# Nanobody against an archaeal VapC toxin: mutation notes

The target is a VapC-family toxin from an archaeal type II toxin-antitoxin system, possibly one domain of the full protein. The binder is a nanobody of 122 residues. Both chains are numbered sequentially from their first residue shown.

Target sequence: MTMLFDASAIINLCSRGEVEKLEGYTSTLAIYEIGNAIWKQAYQRRKISIEEGIIALDVLYEILENLKKLEVGDPREVLKIAVDEGLTFYDASYLHLAVKNNLTFVTDDDKLYRTAEKYIRVLKSKEL

Starting nanobody: EVQLQASGGGLVQAGGSLRLSCAASGSLIYKNVMAWYRQSPGKERELVAKSTRRGTDYADSVKGRFTISNDAAKNTVDLQMNSLKPEDTAVYYCNARYILLTYDDAEVVDVWGQGTQVTVSS

Structures and outcomes here are all computed: each verdict on binding comes from scoring a predicted interface, and nothing is measured.

In the starting model, the nanobody lies mostly on target helices. Its CDR1 residues I29, Y30 and N32 contact a patch that includes target C14, I55, A56, V59 and L60. In CDR2, R53 forms a salt bridge with target D58. CDR3 does the rest. L101 and Y103 sit among target residues A7, S8, I11, A37 and I38, D105 pairs with target K47, and the backbones of L101, Y103, D104 and A106 hydrogen-bond to the target. I99 rests on target E52 and I55.

Each design below adds its mutations to the baseline, meaning the best design so far. At first that is the starting nanobody.

## A106Q and V108N

This design carries A106Q and V108N, both in CDR3. Computed binding goes down sharply. In the baseline, A106 lies against target Q41 and its backbone hydrogen-bonds there, while V108 only brushes target K47, I48 and E52. The mutant's placement is too uncertain to compare contacts. One possible reason is that both new side chains are more polar, and Q106 is also much larger than alanine. The baseline stays.

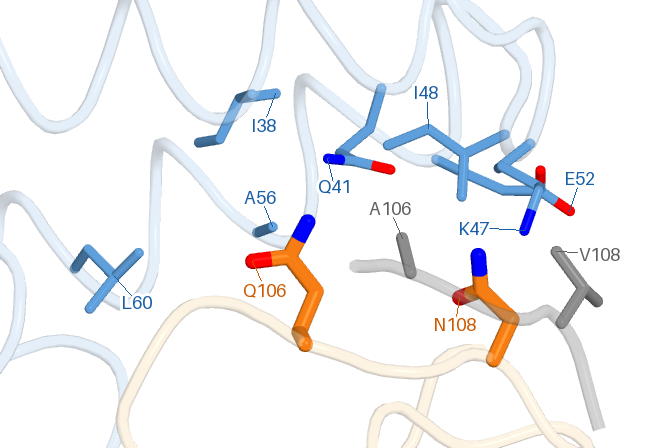
A106Q and V108N near target Q41, K47, I48 and E52, with the old side chains in gray, the new ones in orange and the target's residues in blue. Dashes in these pictures mark polar contacts in a single prediction; the discussion ignores those that don't recur across predictions.

## Y103Q and V108D

Here Y103 becomes glutamine and V108 becomes aspartate. The pair is predicted to be very harmful. Y103 fills a spot between target A7, S8, I11 and A37, and its backbone hydrogen-bonds to target N12. The model gives no reliable position for Q103 or D108. Glutamine has no aromatic ring to offer the nonpolar residues there, which may be part of the problem. Neither mutation is kept.

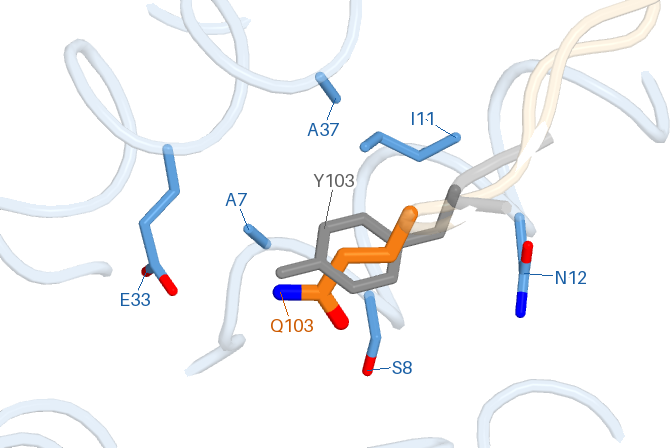
Y103Q beside target A7, S8, I11, N12, E33 and A37.

## A106F and V108A

A106F brings in a large aromatic ring and V108A trims a side chain. Computed binding falls by a wide margin. A106 is the small residue against target Q41, and V108 makes only light contact. Again no trustworthy pose emerges, so the contacts cannot say which change matters more. The bulk of phenylalanine at a close contact is a plausible cause. The baseline is unchanged.

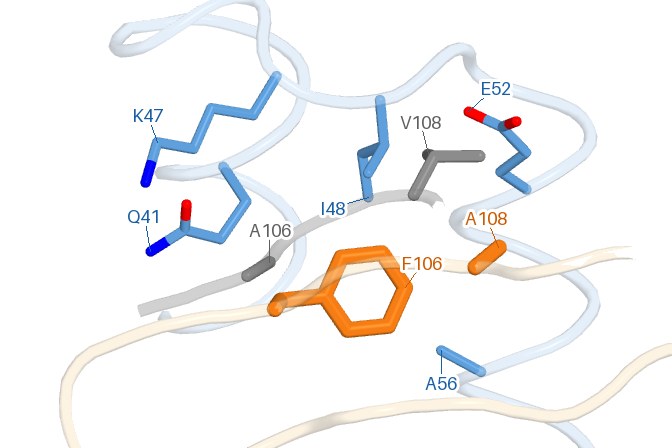
A106F and V108A near target Q41, K47, I48, E52 and A56.

## L101P and D105E

This design combines L101P with D105E, and it is predicted to be much worse than the baseline. L101 touches target I11 and I38 and hydrogen-bonds to S15 through its backbone; D105 forms a salt bridge with target K47. The mutant's pose is unsettled. Proline restricts the backbone, which may disturb the loop at L101. Glutamate keeps the negative charge, so lost charge is not the explanation. Both mutations are dropped.

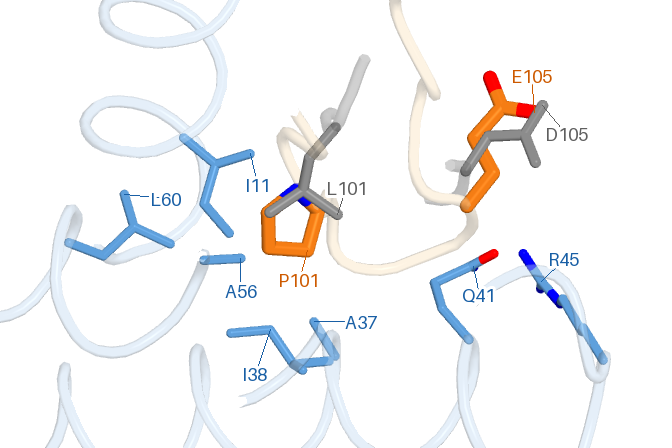
L101P and D105E near target I11, I38, Q41 and R45.

## I29V and A106H

I29V shortens a CDR1 side chain, and A106H puts a ring in CDR3. Together they are predicted to be strongly harmful. I29 rests on target C14 and V59, and valine would keep that contact nonpolar. A106 is again the residue tucked against target Q41, where histidine's extra size may not fit. With no dependable pose, this remains a guess. The baseline stands.

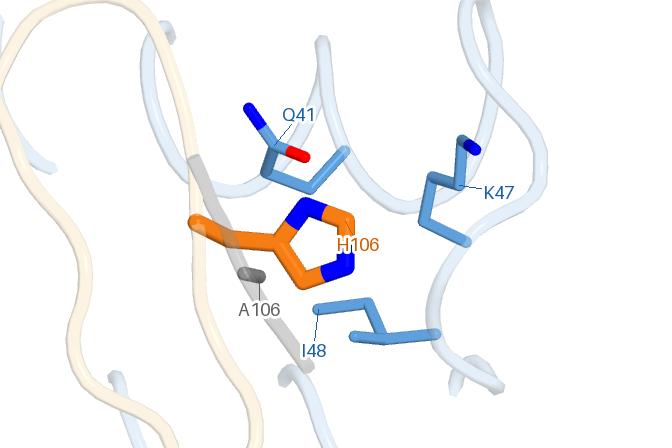
A106H near target Q41, K47 and I48.

## Y103W and D105H

Y103W swaps one aromatic residue for a larger one, while D105H replaces an acid. Computed binding goes up, and both mutations enter the baseline. W103 keeps every contact Y103 had: target A7, S8, I11 and A37, plus the backbone hydrogen bond to N12. H105 loses the salt bridge with target K47 and merely grazes Q41 and R45. Tryptophan's broader nonpolar surface probably suits this site, though the pair is not separated.

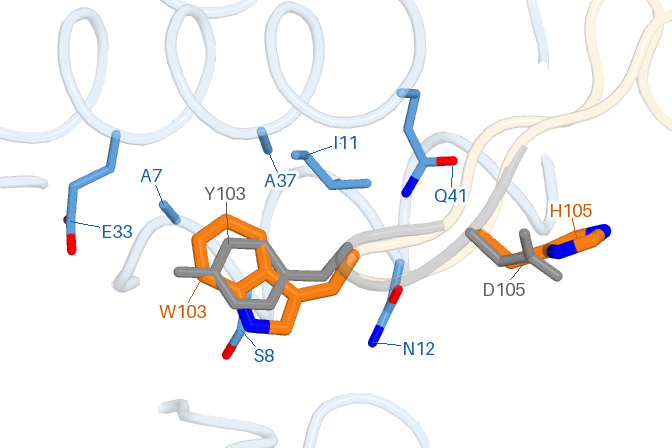
Y103W beside target A7, S8, I11, N12, E33 and A37.

## N32I and H105D

N32I makes a CDR1 residue nonpolar, and H105D restores the original aspartate. The pair is predicted to be helpful, so I32 and D105 join W103 in the baseline. I32 touches target E52 as well as I55, where N32 reached only I55. D105 now forms salt bridges with both target R45 and K47. Opposite charges meeting there likely help, and so may a greasy side chain against I55; the shares are unknown.

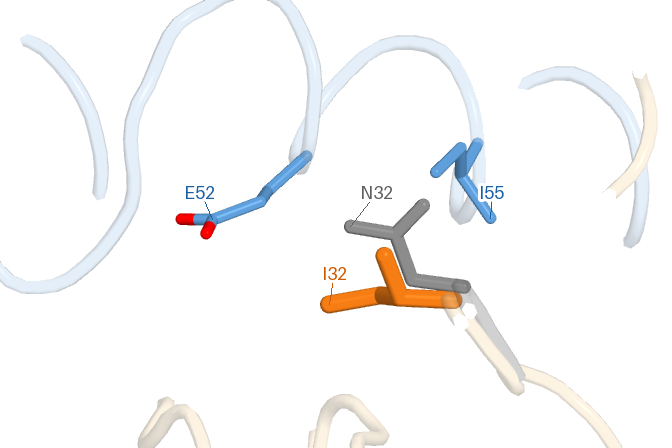
N32I near target E52 and I55.

## R53Y and I99P

In this design R53 becomes tyrosine and I99 becomes proline. Computed binding drops heavily. R53 had a salt bridge with target D58; Y53 turns to target E51 and I54 instead. P99 still contacts E52 and I55 and adds A56, but I32 loses its contacts with both E52 and I55. Losing the charge pair with D58 is a reasonable suspect. The baseline does not change.

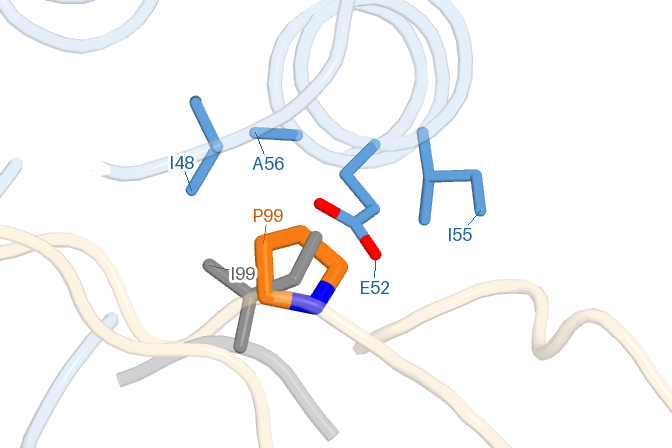
I99P near target I48, E52, I55 and A56.

## Y30N and D105S

Y30N and D105S both shrink a side chain. They are predicted to be harmful, by a clear but not extreme amount. Y30 spans target A56, V59 and L60, while N30 holds only A56. S105 has no charge, and the salt bridges with target R45 and K47 disappear. Lost nonpolar contact and lost charge pairing both fit the result. Neither mutation is carried forward.

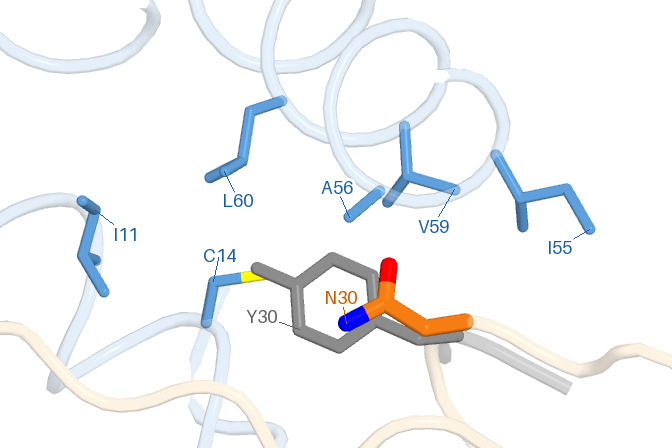
Y30N near target C14, I55, A56, V59 and L60.

## Y30L and D104P

This design pairs Y30L in CDR1 with D104P in CDR3, and computed binding goes down a great deal. L30 keeps target A56 and V59 but loses L60. The backbone at 104 still hydrogen-bonds to target Q41, no longer to R45. Elsewhere, I32 and I99 both lose target I55. Leucine is nonpolar, so the loss at 30 may reflect its missing ring, but proline could equally be to blame. The baseline holds.

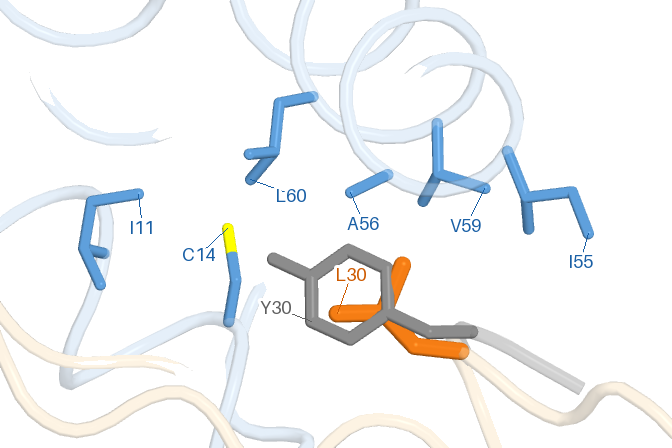
Y30L near target C14, I55, A56, V59 and L60.

## I29Y and L101W

Both mutations, I29Y and L101W, install larger aromatic residues. The design is predicted to be far worse. Yet contacts increase at both sites: Y29 leaves V59 for target C14, G17 and V19, and W101 keeps I11 and the backbone bond to S15 while adding I38, Q41 and L60. Meanwhile I99 loses target I55. The added bulk may push neighbors out of place. Both are set aside.

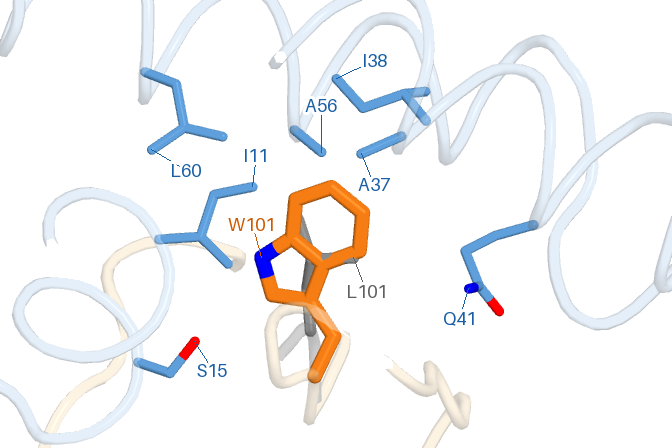
L101W near target I11, S15, I38, Q41 and L60.

## I29F and I99Y

I29F and I99Y again enlarge two nonpolar positions. Computed binding falls steeply. F29 touches target C14 rather than V59. Y99 keeps E52, swaps I55 for I48 and A56, and its side chain hydrogen-bonds to the backbone of E52. The cost shows nearby: Y30 loses L60, and I32 loses both E52 and I55. Crowding is a likely cause. The baseline remains.

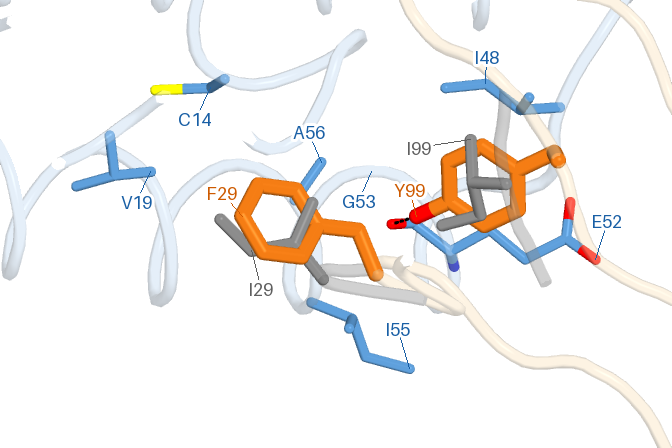
I99Y and I29F near target C14, V19, I48, E52, I55 and A56.

## I29A and L101V

Here two nonpolar residues get smaller: I29A and L101V. The pair is predicted to be harmful, though less severely than many others. A29 hardly reaches target V59, and V101 loses I11 while its backbone still hydrogen-bonds to S15. The simplest reading is that less nonpolar surface is buried. The baseline is kept.

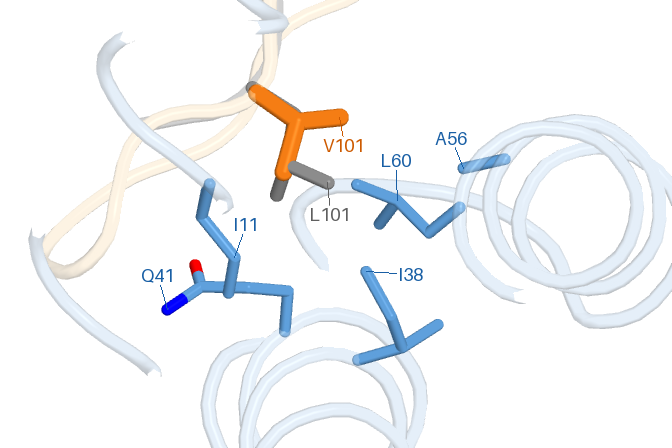
L101V near target I11, I38, Q41, A56 and L60.

## Y30F and M34L

Y30F removes a hydroxyl group, and M34L exchanges one nonpolar residue for another. Computed binding goes up, and both mutations are adopted. F30 retains target A56, V59 and L60 and gains C14. Residue 34 has no steady target contact before or after, so its part is unclear. A ring without the polar group plausibly suits this nonpolar patch.

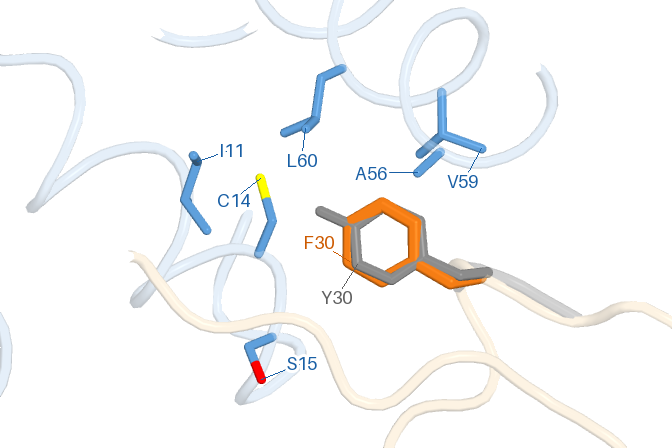
Y30F near target C14, A56, V59 and L60.

## I99F and V108I

I99F and V108I both add nonpolar bulk in CDR3. The outcome is a large predicted loss. F99 keeps target E52 and I55 and adds I48 and A56; I108 keeps E52 and adds I48. Still, I32 loses E52 and L101 loses I11. As more local contact comes with a worse result, extra size may be disturbing the surrounding fit. The baseline stays put.

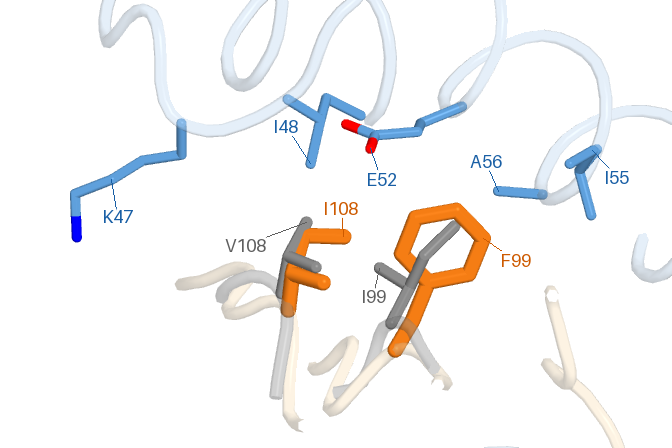
I99F and V108I near target K47, I48, E52, I55 and A56.

## S27Y and I99K

S27Y adds an aromatic ring in CDR1, and I99K adds a positive charge in CDR3. Computed binding goes down sharply. The whole pose shifts. Y27 gains target C14, V19 and V59, and K99 forms a salt bridge with E52, but I29 loses V59 and F30 loses both V59 and L60. The new contacts apparently do not repay the displaced nonpolar ones. Neither mutation is retained.

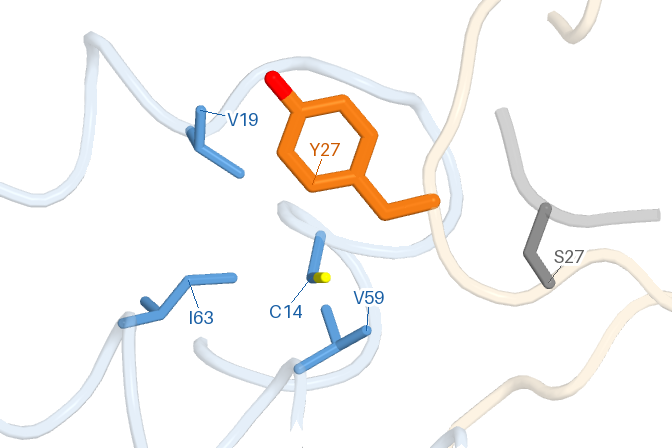
S27Y near target C14, V19, V59 and I63.

## I29Y and F30V

This design has I29Y next to F30V. It is predicted to be harmful, to a moderate degree. Y29 holds target V59 and adds C14, V19 and I63, whereas V30 loses C14 and L60 and picks up I55. R53 also trades its salt bridge with target D58 for one with E62. Valine's smaller, ringless side chain may cover the patch less well. The baseline is unchanged.

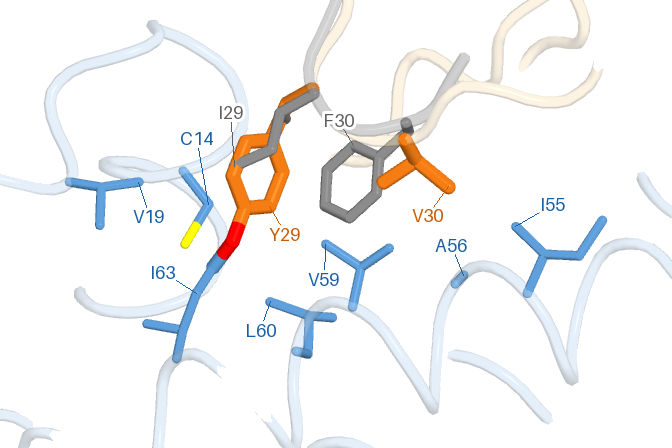
F30V and I29Y near target C14, V19, I55, A56, V59, L60 and I63.

## The best design

The best design carries N32I, Y103W, Y30F and M34L, with D105 as it was at the start. Its computed binding is far better than the starting nanobody's, and its predicted interface is confident.

Best nanobody: EVQLQASGGGLVQAGGSLRLSCAASGSLIFKIVLAWYRQSPGKERELVAKSTRRGTDYADSVKGRFTISNDAAKNTVDLQMNSLKPEDTAVYYCNARYILLTWDDAEVVDVWGQGTQVTVSS

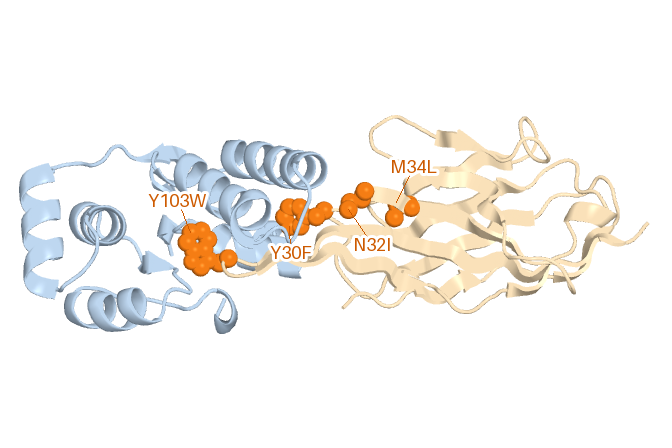
The whole final complex, with the target in pale blue, the binder in pale orange and the side chains that differ from the start as orange spheres.

## What this target wants from a binder

The predictions favor a large aromatic residue at binder 103, set among target A7, S8, I11 and A37: tryptophan appears in a gain, glutamine in a heavy loss. At 30, phenylalanine looks best over target C14, A56, V59 and L60; asparagine, leucine and valine all appear in losing pairs. Isoleucine at 32 is favored beside target E52 and I55, though it arrived together with D105.

Charge seems to matter at the edges. R53 faces target D58, and D105 faces R45 and K47. The case for D105 is softer, since histidine there was part of an improved pair.

The predictions also favor leaving several positions alone. Every pair that changes I29, I99, L101 or A106 loses, whether the new side chain is larger, smaller or more polar. I29, I99 and L101 seem to need a medium-sized nonpolar side chain, and A106 a small one. Changes at V108 lose too, always with a partner. Avoid judging a mutation by its own new contacts: several designs gain them locally and still score worse, often as neighboring contacts disappear. Because every design changes two positions, these lessons remain inferences until the mutations are tested singly.